# Shaping a helical minibinder against TnpV

An exposed valine stood out on one helix of the target, the transposon-encoded protein TnpV from Bacillota. Flanked in sequence by an arginine and an aspartate, it offered a small nonpolar knob in charged surroundings, and both helices of a 72-residue minibinder were arranged around it. Nothing was tested at the bench: all structures and all effects on binding were computed.

Target sequence: MDMPKHITDEKTGISYTLQGDYYLPNLVLLEQEHYELGRFARLKYRYLQNCHKALLASMRVDCSLNRYLHEVDEECEEVFSRLVKELSEKEGVTEKLKVNNQMEWVRRMNSIRNRVEEIILKEYVYV

Starting binder: SEEERKMAQLAYDALEKKYNMILDILKEFAEAEEEDEEYELTDEDIRILKELADKAPRILKEMIRIYERYLQ

Structure prediction before any mutation:
Amino acid sequence: MDMPKHITDEKTGISYTLQGDYYLPNLVLLEQEHYELGRFARLKYRYLQNCHKALLASMRVDCSLNRYLHEVDEECEEVFSRLVKELSEKEGVTEKLKVNNQMEWVRRMNSIRNRVEEIILKEYVYV
Amino acid sequence: SEEERKMAQLAYDALEKKYNMILDILKEFAEAEEEDEEYELTDEDIRILKELADKAPRILKEMIRIYERYLQ
Repeated sequence: MDMPKHITDEKTGISYTLQGDYYLPNLVLLEQEHYELGRFARLKYRYLQNCHKALLASMRVDCSLNRYLHEVDEECEEVFSRLVKELSEKEGVTEKLKVNNQMEWVRRMNSIRNRVEEIILKEYVYV
Repeated sequence: SEEERKMAQLAYDALEKKYNMILDILKEFAEAEEEDEEYELTDEDIRILKELADKAPRILKEMIRIYERYLQ
């Protein structure tokens, strides 16, 4: 009967690969991914440092922190782009306005970005 | 074999690092609680720290298994 090549210890979350006749921890799972952290990821990290210290520590032990922060940032940037687009269309901040009055376009677009950022921080980052 | 021994040594070292990280975390939280009378652990904190404390002896047991099988 063939022994399974890969197993996972549910109590520790460690995966093992059969090497010869003995299981060894999967070294890939022991390596940490390294993503460059975007702006929302950095704010989330600071929030966790201040308000969820044990959770932050556990994610370091599990080697999941960098990936988690990256995924939060990706979601936040996706929502940011979508909401900015939706609000700019709703509020008439269009290419026509940009051509006719570039400074007003910039002012309104910056206002939209700030409002969207506040929503994202409240709903995705500081939770 | 020599290759199995090298792989086992790498696995042992990685587990030892994780084990020591857990012990350091538990020590840091215990010291913070002693130093700040107003510092209180939340229910979330307690659950997470208990889970970490439960992991440490399991990791140690695995380190012993690897040592006895491959590194002795």

That valine, target V61, was enclosed by binder K18, M21 and I22 from helix 1 and L52 from helix 2. On one side, binder I25, F29, D45, I48 and L49 covered the target stretch from K53 to A57. On the other, binder M7, A11 and L15 lay against the target strand carrying L24 and P25. Each variant was made from the running best, which at first was the starting binder.

## L52N and R58I

Swapping L52N and R58I into helix 2 gave a poorer predicted binder. Binder L52 had rested against target V61, whereas asparagine formed a hydrogen bond with target S58 instead. At binder position 58, isoleucine still lay against target K11 and T12, as arginine had. A hydrogen bond often repays little beyond the cost of stripping water from its partners, so it may have been a poor exchange for nonpolar packing, although neither swap was tested alone. Both were dropped.

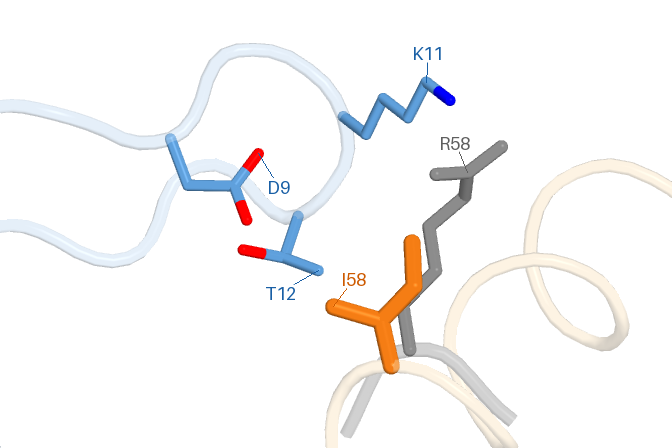
Binder swap R58I beside target D9, K11 and T12, with the old side chain in gray, the new one in orange and target residues in blue. Throughout, dashed lines are the polar contacts of just the one model drawn; the discussion ignores those that don't recur across predictions.

## E4D and I25T

With E4D and I25T in helix 1, predicted binding stayed about the same. Binder position 4 had no lasting contact with either acidic side chain. Threonine at position 25 sat on target A57, just as isoleucine had. Both residues branch at the beta carbon, and threonine's methyl group may have been enough to cover so small a partner. The running best was unchanged.

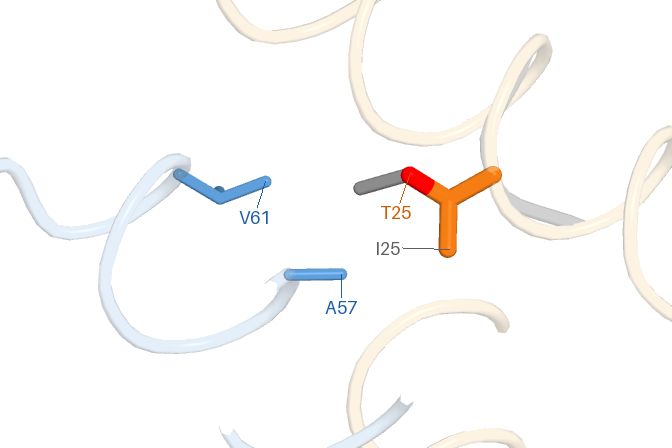
Binder swap I25T with target A57 and V61.

## K50G

The K50G variant was predicted to bind about as well as the running best. Neither lysine nor glycine at this helix 2 position engaged the target steadily. Elsewhere, binder L15 picked up a contact with target I14, to no evident benefit. Glycine usually destabilizes a helix, but no such cost showed in the prediction. The swap was not kept.

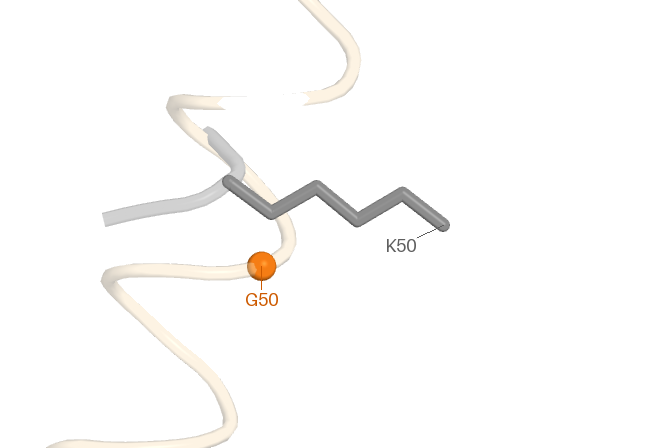
Binder swap K50G, with no target residue near enough to draw.

## K55H and I66V

Together, K55H and I66V in helix 2 made predicted binding worse. Binder K55 had formed a salt bridge with target D62. Histidine, shorter and mostly uncharged at neutral pH, leaned on target T12 instead. Binder V66 only grazed target P25, where I66 had had no regular partner. The lost charge pair was the likelier cause, though the paired swaps left this unproven, and both were discarded.

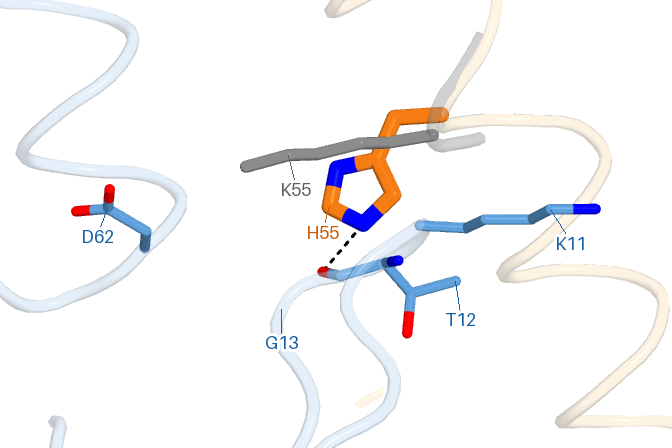
Binder swap K55H with target K11, T12, G13 and D62.

## D45P and R58H

The variant carrying D45P and R58H was predicted to bind far worse. In the running best, binder D45 lay against target A54, and binder R58 against target K11 and T12. The variant could not be placed reliably on the target, so its contacts were unknown. Proline lacks a backbone amide hydrogen and may have disturbed the early part of helix 2, while histidine lacks arginine's reach. Either could have contributed, and neither was retained.

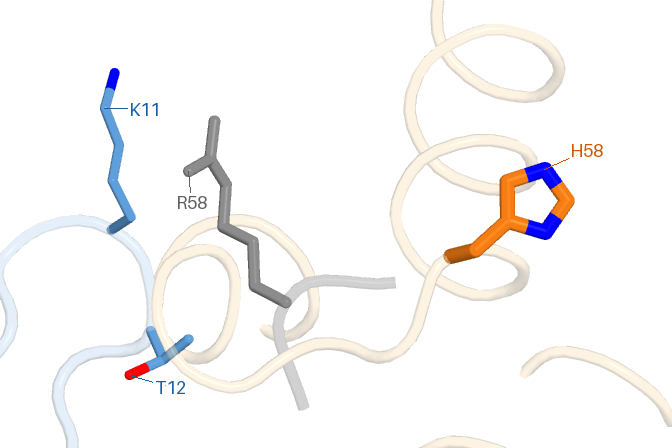
Binder swap R58H near target K11 and T12, with the variant laid onto the earlier design's pose.

## I48M

I48M alone produced a far poorer predicted binder and was rejected. From helix 2, binder I48 had fitted against target A54 and L55; with methionine, no dependable binding arrangement emerged. The two side chains are similar in size and both nonpolar, but isoleucine is branched and compact, while methionine is long and flexible. The result suggested that this patch required a particular shape as well as hydrophobicity.

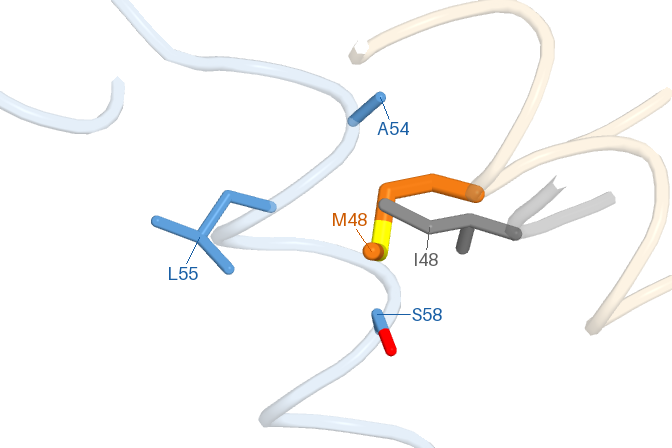
Binder swap I48M with target A54, L55 and S58.

## K27A

The swap K27A left predicted binding essentially unchanged. This helix 1 position made no sustained contact with the target before or after, and alanine suits a helix well, so shortening the side chain probably disturbed little. The starting binder remained the running best.

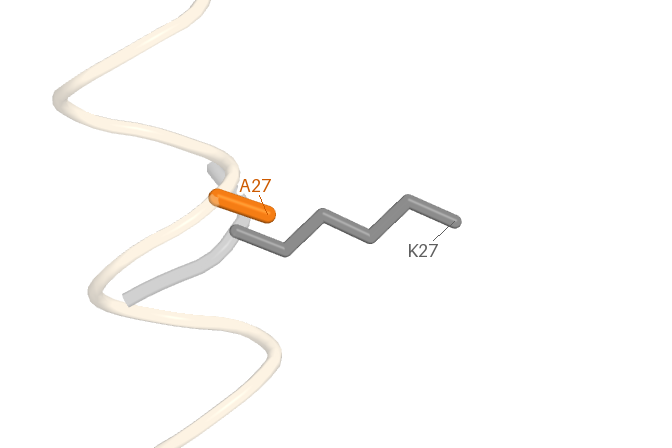
Binder swap K27A, with no target residue in drawing range.

## K18R and E62Q

With K18R in helix 1 and E62Q in helix 2, the design was predicted to bind far better. Binder K18 had touched target V61 and donated a hydrogen bond to its backbone. Arginine preserved that bond and added a salt bridge with target E31, as its broad guanidinium group can serve several partners at once. Binder E62 had only brushed target Y16, whereas Q62 hydrogen-bonded to the backbone of target T12 and rested on target I14. Unlike a carboxylate, glutamine's amide can donate a hydrogen bond to a backbone carbonyl.

The binder also shifted on the target. Its M7, L10 and A11 gained contacts with target Y16, P25 and I14, respectively, while its R58 left target T12. The improvement plausibly reflected both the new polar bonds and closer seating on the target strands, and could not be assigned to one swap. Both were carried forward in the new running best.

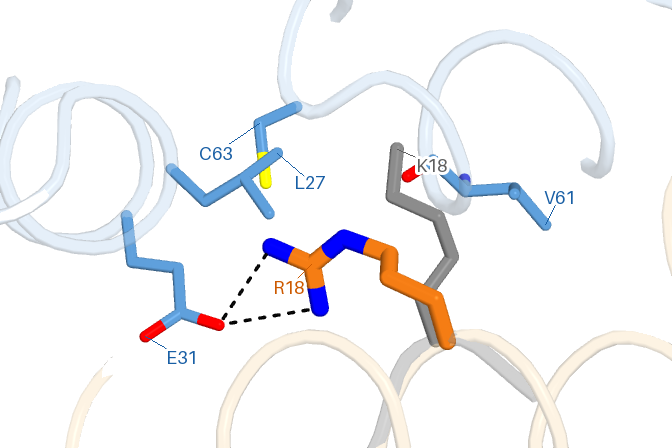
Binder swap K18R with target L27, E31, V61 and C63, with the old binder laid onto the new pose.

## L10K and E40K

Adding L10K and E40K made little difference to predicted binding. Binder L10, in helix 1, had touched target P25, and lysine lay along both target L24 and P25, presumably using its hydrocarbon stem in place of leucine. Binder position 40, in the loop between the helices, had no steady partner with either charge. Neither swap was adopted.

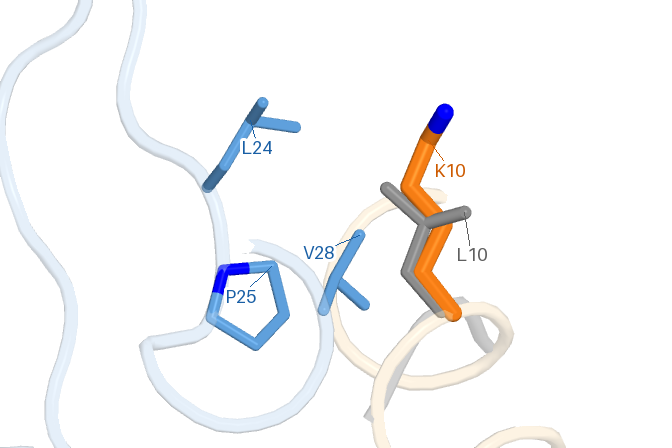
Binder swap L10K with target L24, P25 and V28.

## A11D

The A11D variant was a far poorer predicted binder. The methyl group of binder A11, in helix 1, had nestled against target I14 and P25, but aspartate made only glancing contact with target Y16 and P25. The binder moved, separating its M7 from target Y16 and its L10 from target P25, and breaking the bond from its Q62 to the target T12 backbone. A larger, charged group probably could not be accommodated against this nonpolar surface. Alanine stayed.

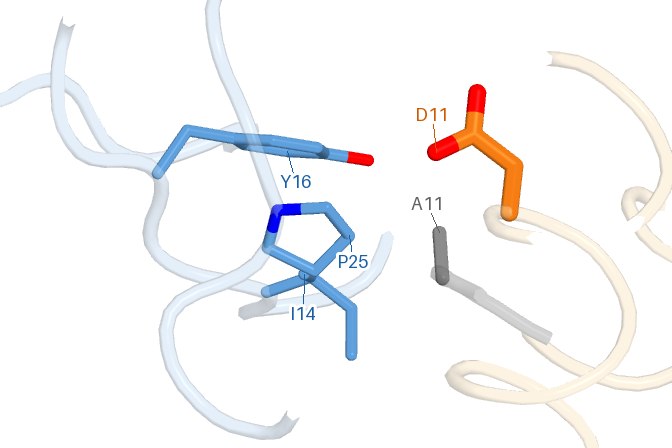
Binder swap A11D with target I14, Y16 and P25.

## E37P

Predicted binding was about level after E37P. Binder position 37 lay in the connecting loop, and neither residue there held a contact with the target. Loops generally accept proline more readily than helices do, which may explain the tolerance. The swap was not carried forward.

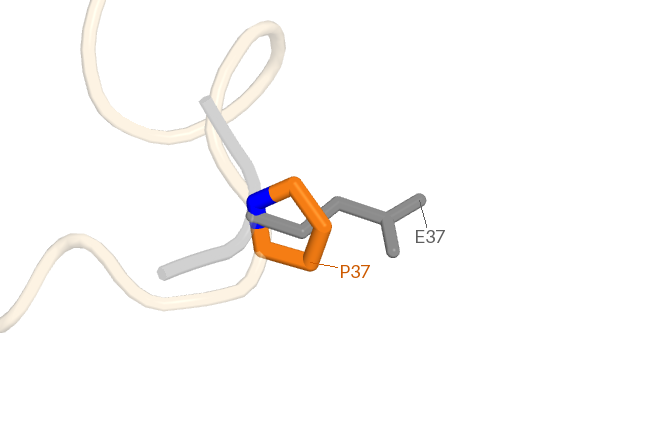
Binder swap E37P, with no target residue close enough to show.

## A14Y and K17Y

Introducing A14Y and K17Y into helix 1 made predicted binding far worse. Binder A14 had sat against target L27, and the tyrosine met target P25 instead. Binder K17 had skimmed target E31, while Y17 found no stable partner. In a shifted arrangement, binder R69 gained a salt bridge with target D21, but binder M7, L10 and A11 lost their respective contacts with target Y16, P25 and I14. A bulky ring at position 14 may have pried the helix off the strands, though K17Y could have shared the blame. Both swaps were abandoned.

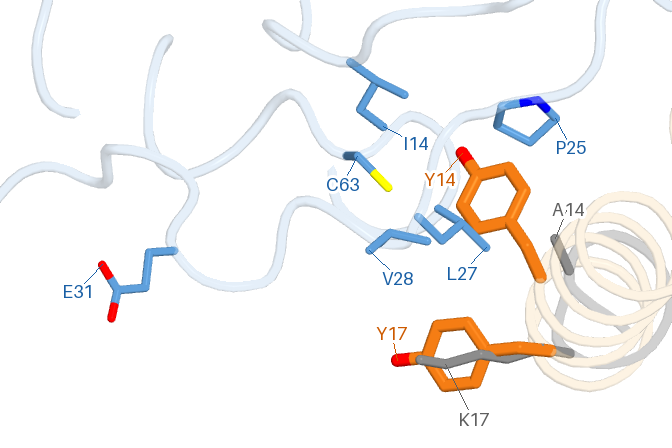
Binder swaps A14Y and K17Y with target residues including I14, P25, L27 and E31.

## L10K

On its own, L10K gave a variant predicted to bind much like the running best. Lysine again spanned target L24 and P25, where leucine had met only P25. Binder position 10 thus appeared to accept a charged tip on a long nonpolar stem, without profiting from it. Leucine was retained.

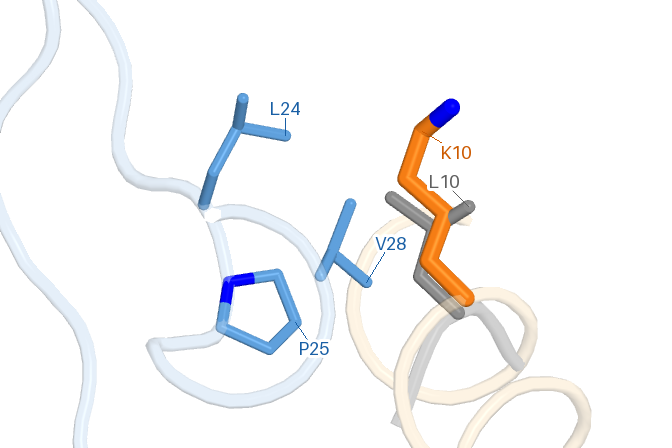
The single binder swap L10K beside target L24, P25 and V28.

## R69K

R69K, near the end of helix 2, had no appreciable effect on predicted binding. Binder R69 lay against target K11, bringing positive charges close together, and lysine reproduced both the contact and the likely repulsion. Binder A11 lost its contact with target I14 without an evident penalty. The running best kept its arginine.

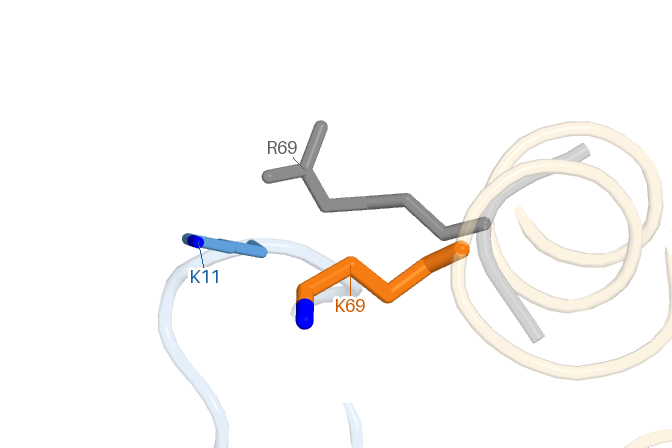
Binder swap R69K next to target K11.

## M7R

The M7R variant was predicted to bind better. Early in helix 1, binder M7 had lain against target Y16 and Y23, whereas arginine kept only Y16, so the contacts alone did not explain the gain. A guanidinium group can interact favorably with an aromatic ring while remaining partly in water, which may have suited this end of the interface. M7R joined K18R and E62Q in the running best.

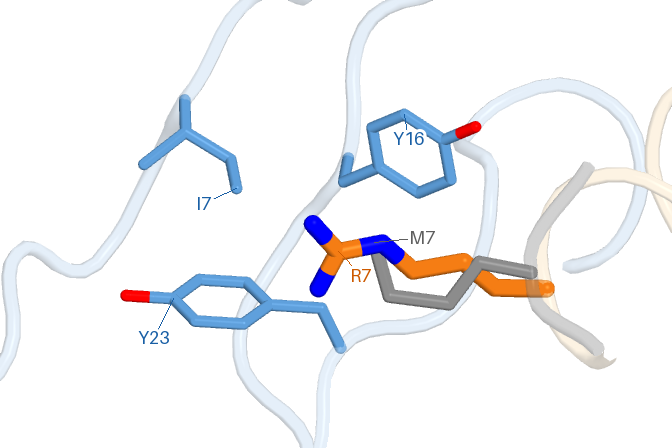
Binder swap M7R with target I7, Y16 and Y23.

## K17Y and Q62N

Combining K17Y with Q62N yielded a far poorer predicted binder. Tyrosine again gave up the faint contact between binder K17 and target E31. Binder N62 hydrogen-bonded to target Y16, replacing glutamine's bond to the target T12 backbone and its packing against target I14. The binder shifted, and its R7, L10 and A11 came away from target Y16, P25 and I14.

Asparagine is one methylene shorter than glutamine and may have been unable to reach the same backbone. However, K17Y had also appeared in an earlier variant with a similar displacement and was never tested alone, so the cause remained open. Neither swap was kept.

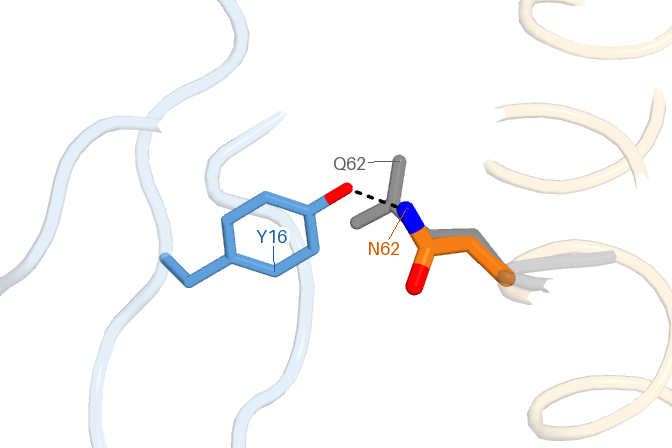
Binder swap Q62N near target Y16, with the old binder laid onto the new pose.

## F29L and R69K

The design with F29L and R69K was predicted to bind worse. The ring of binder F29, late in helix 1, had covered target K53 and A54, while leucine held no contact there. Binder K69 still touched target K11, although the like charges were no longer close. Since R69K alone had been neutral in the preceding running best, the lost aromatic packing was the more probable cause. The variant was set aside.

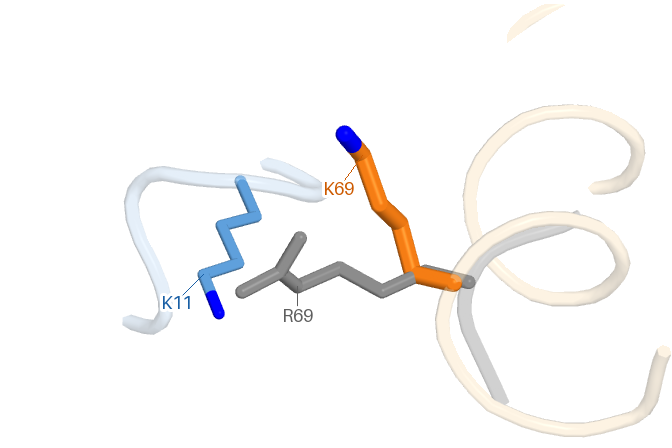
Binder swap R69K with target K11.

## M21W and F29I

M21W and F29I, both in helix 1, gave a poorer predicted binder. Tryptophan lay on target R60 and V61 as methionine had, but isoleucine, like leucine before it, failed to maintain the contacts with target K53 and A54. Binder K17 gained a salt bridge with target E31, and binder E44 lost its hydrogen bond to target H52. The pattern again suggested that position 29 needed phenylalanine's reach, though a cost from tryptophan could not be excluded. The running best stood.

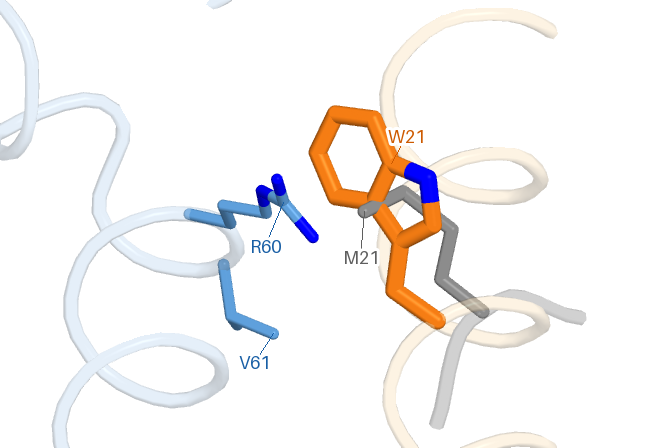
Binder swap M21W with target R60 and V61.

## R7F

After R7F, the design was predicted to bind worse. Phenylalanine left target Y16, arginine's partner, for target Y22 and L24. Binder R65 gained contact with target T12, and binder R69 formed a salt bridge with target D9. Against this, binder L10 and A11 parted from target P25 and I14, and binder R18 lost a hydrogen bond that it made to the target L27 backbone in the running best. The rigid ring may have settled at the expense of neighboring contacts that flexible methionine and arginine allowed. Arginine was retained.

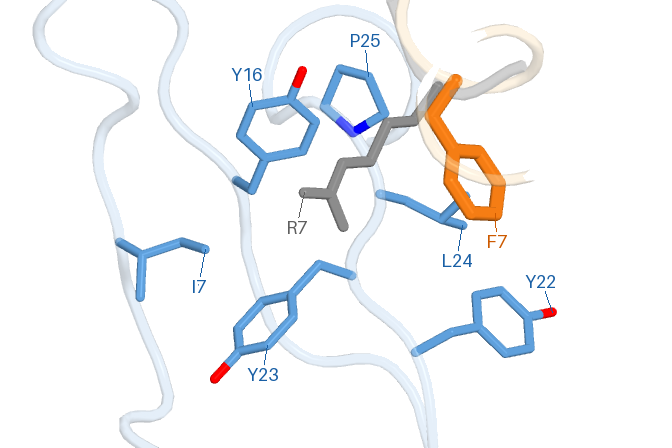
Binder swap R7F with target residues including Y16, Y22, L24 and P25.

## The design with M7R, K18R and E62Q

The best design overall carried M7R, K18R and E62Q. It was predicted to bind far better than the starting binder, and its interface was modelled with confidence.

Final binder: SEEERKRAQLAYDALEKRYNMILDILKEFAEAEEEDEEYELTDEDIRILKELADKAPRILKQMIRIYERYLQ

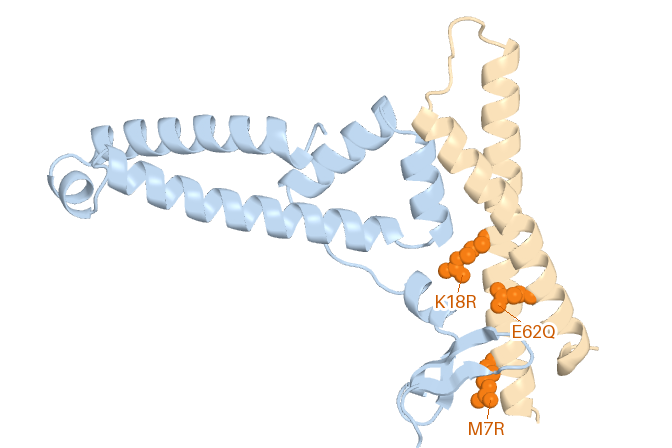
The whole final complex, with the target in pale blue, the binder in pale orange and the side chains changed by M7R, K18R and E62Q as orange spheres.

## What TnpV wanted from a binder

Along the target helix, the predictions favored well-fitted nonpolar side chains. Binder M21 and I22 covered target V61, binder F29 reached target K53 and A54, binder I48 fitted against target A54 and L55, and binder L52 finished against target S58. Polar links flanked this patch, from binder K55 to target D62 and from binder E44 to target H52.

Toward the target strands, they favored a small residue at binder position 11, and probably at 14, surrounded by long side chains able to donate hydrogen bonds. Binder R7 lay on target Y16, and binder Q62 engaged target I14 and the T12 backbone. In the final model, binder R18 bridged the backbones of target L27 and V61, and its earlier salt bridge was no longer seen. Binder I66 and Y70 completed this side, around target D9, T12 and I14.

The predictions argued most directly against aspartate at binder position 11, methionine at 48 and phenylalanine at 7. Paired swaps cast less certain doubt on aliphatic residues at 29, tyrosines at 14 and 17, proline at 45, asparagine at 52 or 62, histidine at 55 and replacements for R58. The swaps tried at binder positions 4, 27, 37, 40 and 50, away from the target, and at 10, 25 and 69, in contact with it, were tolerated without improving predicted binding.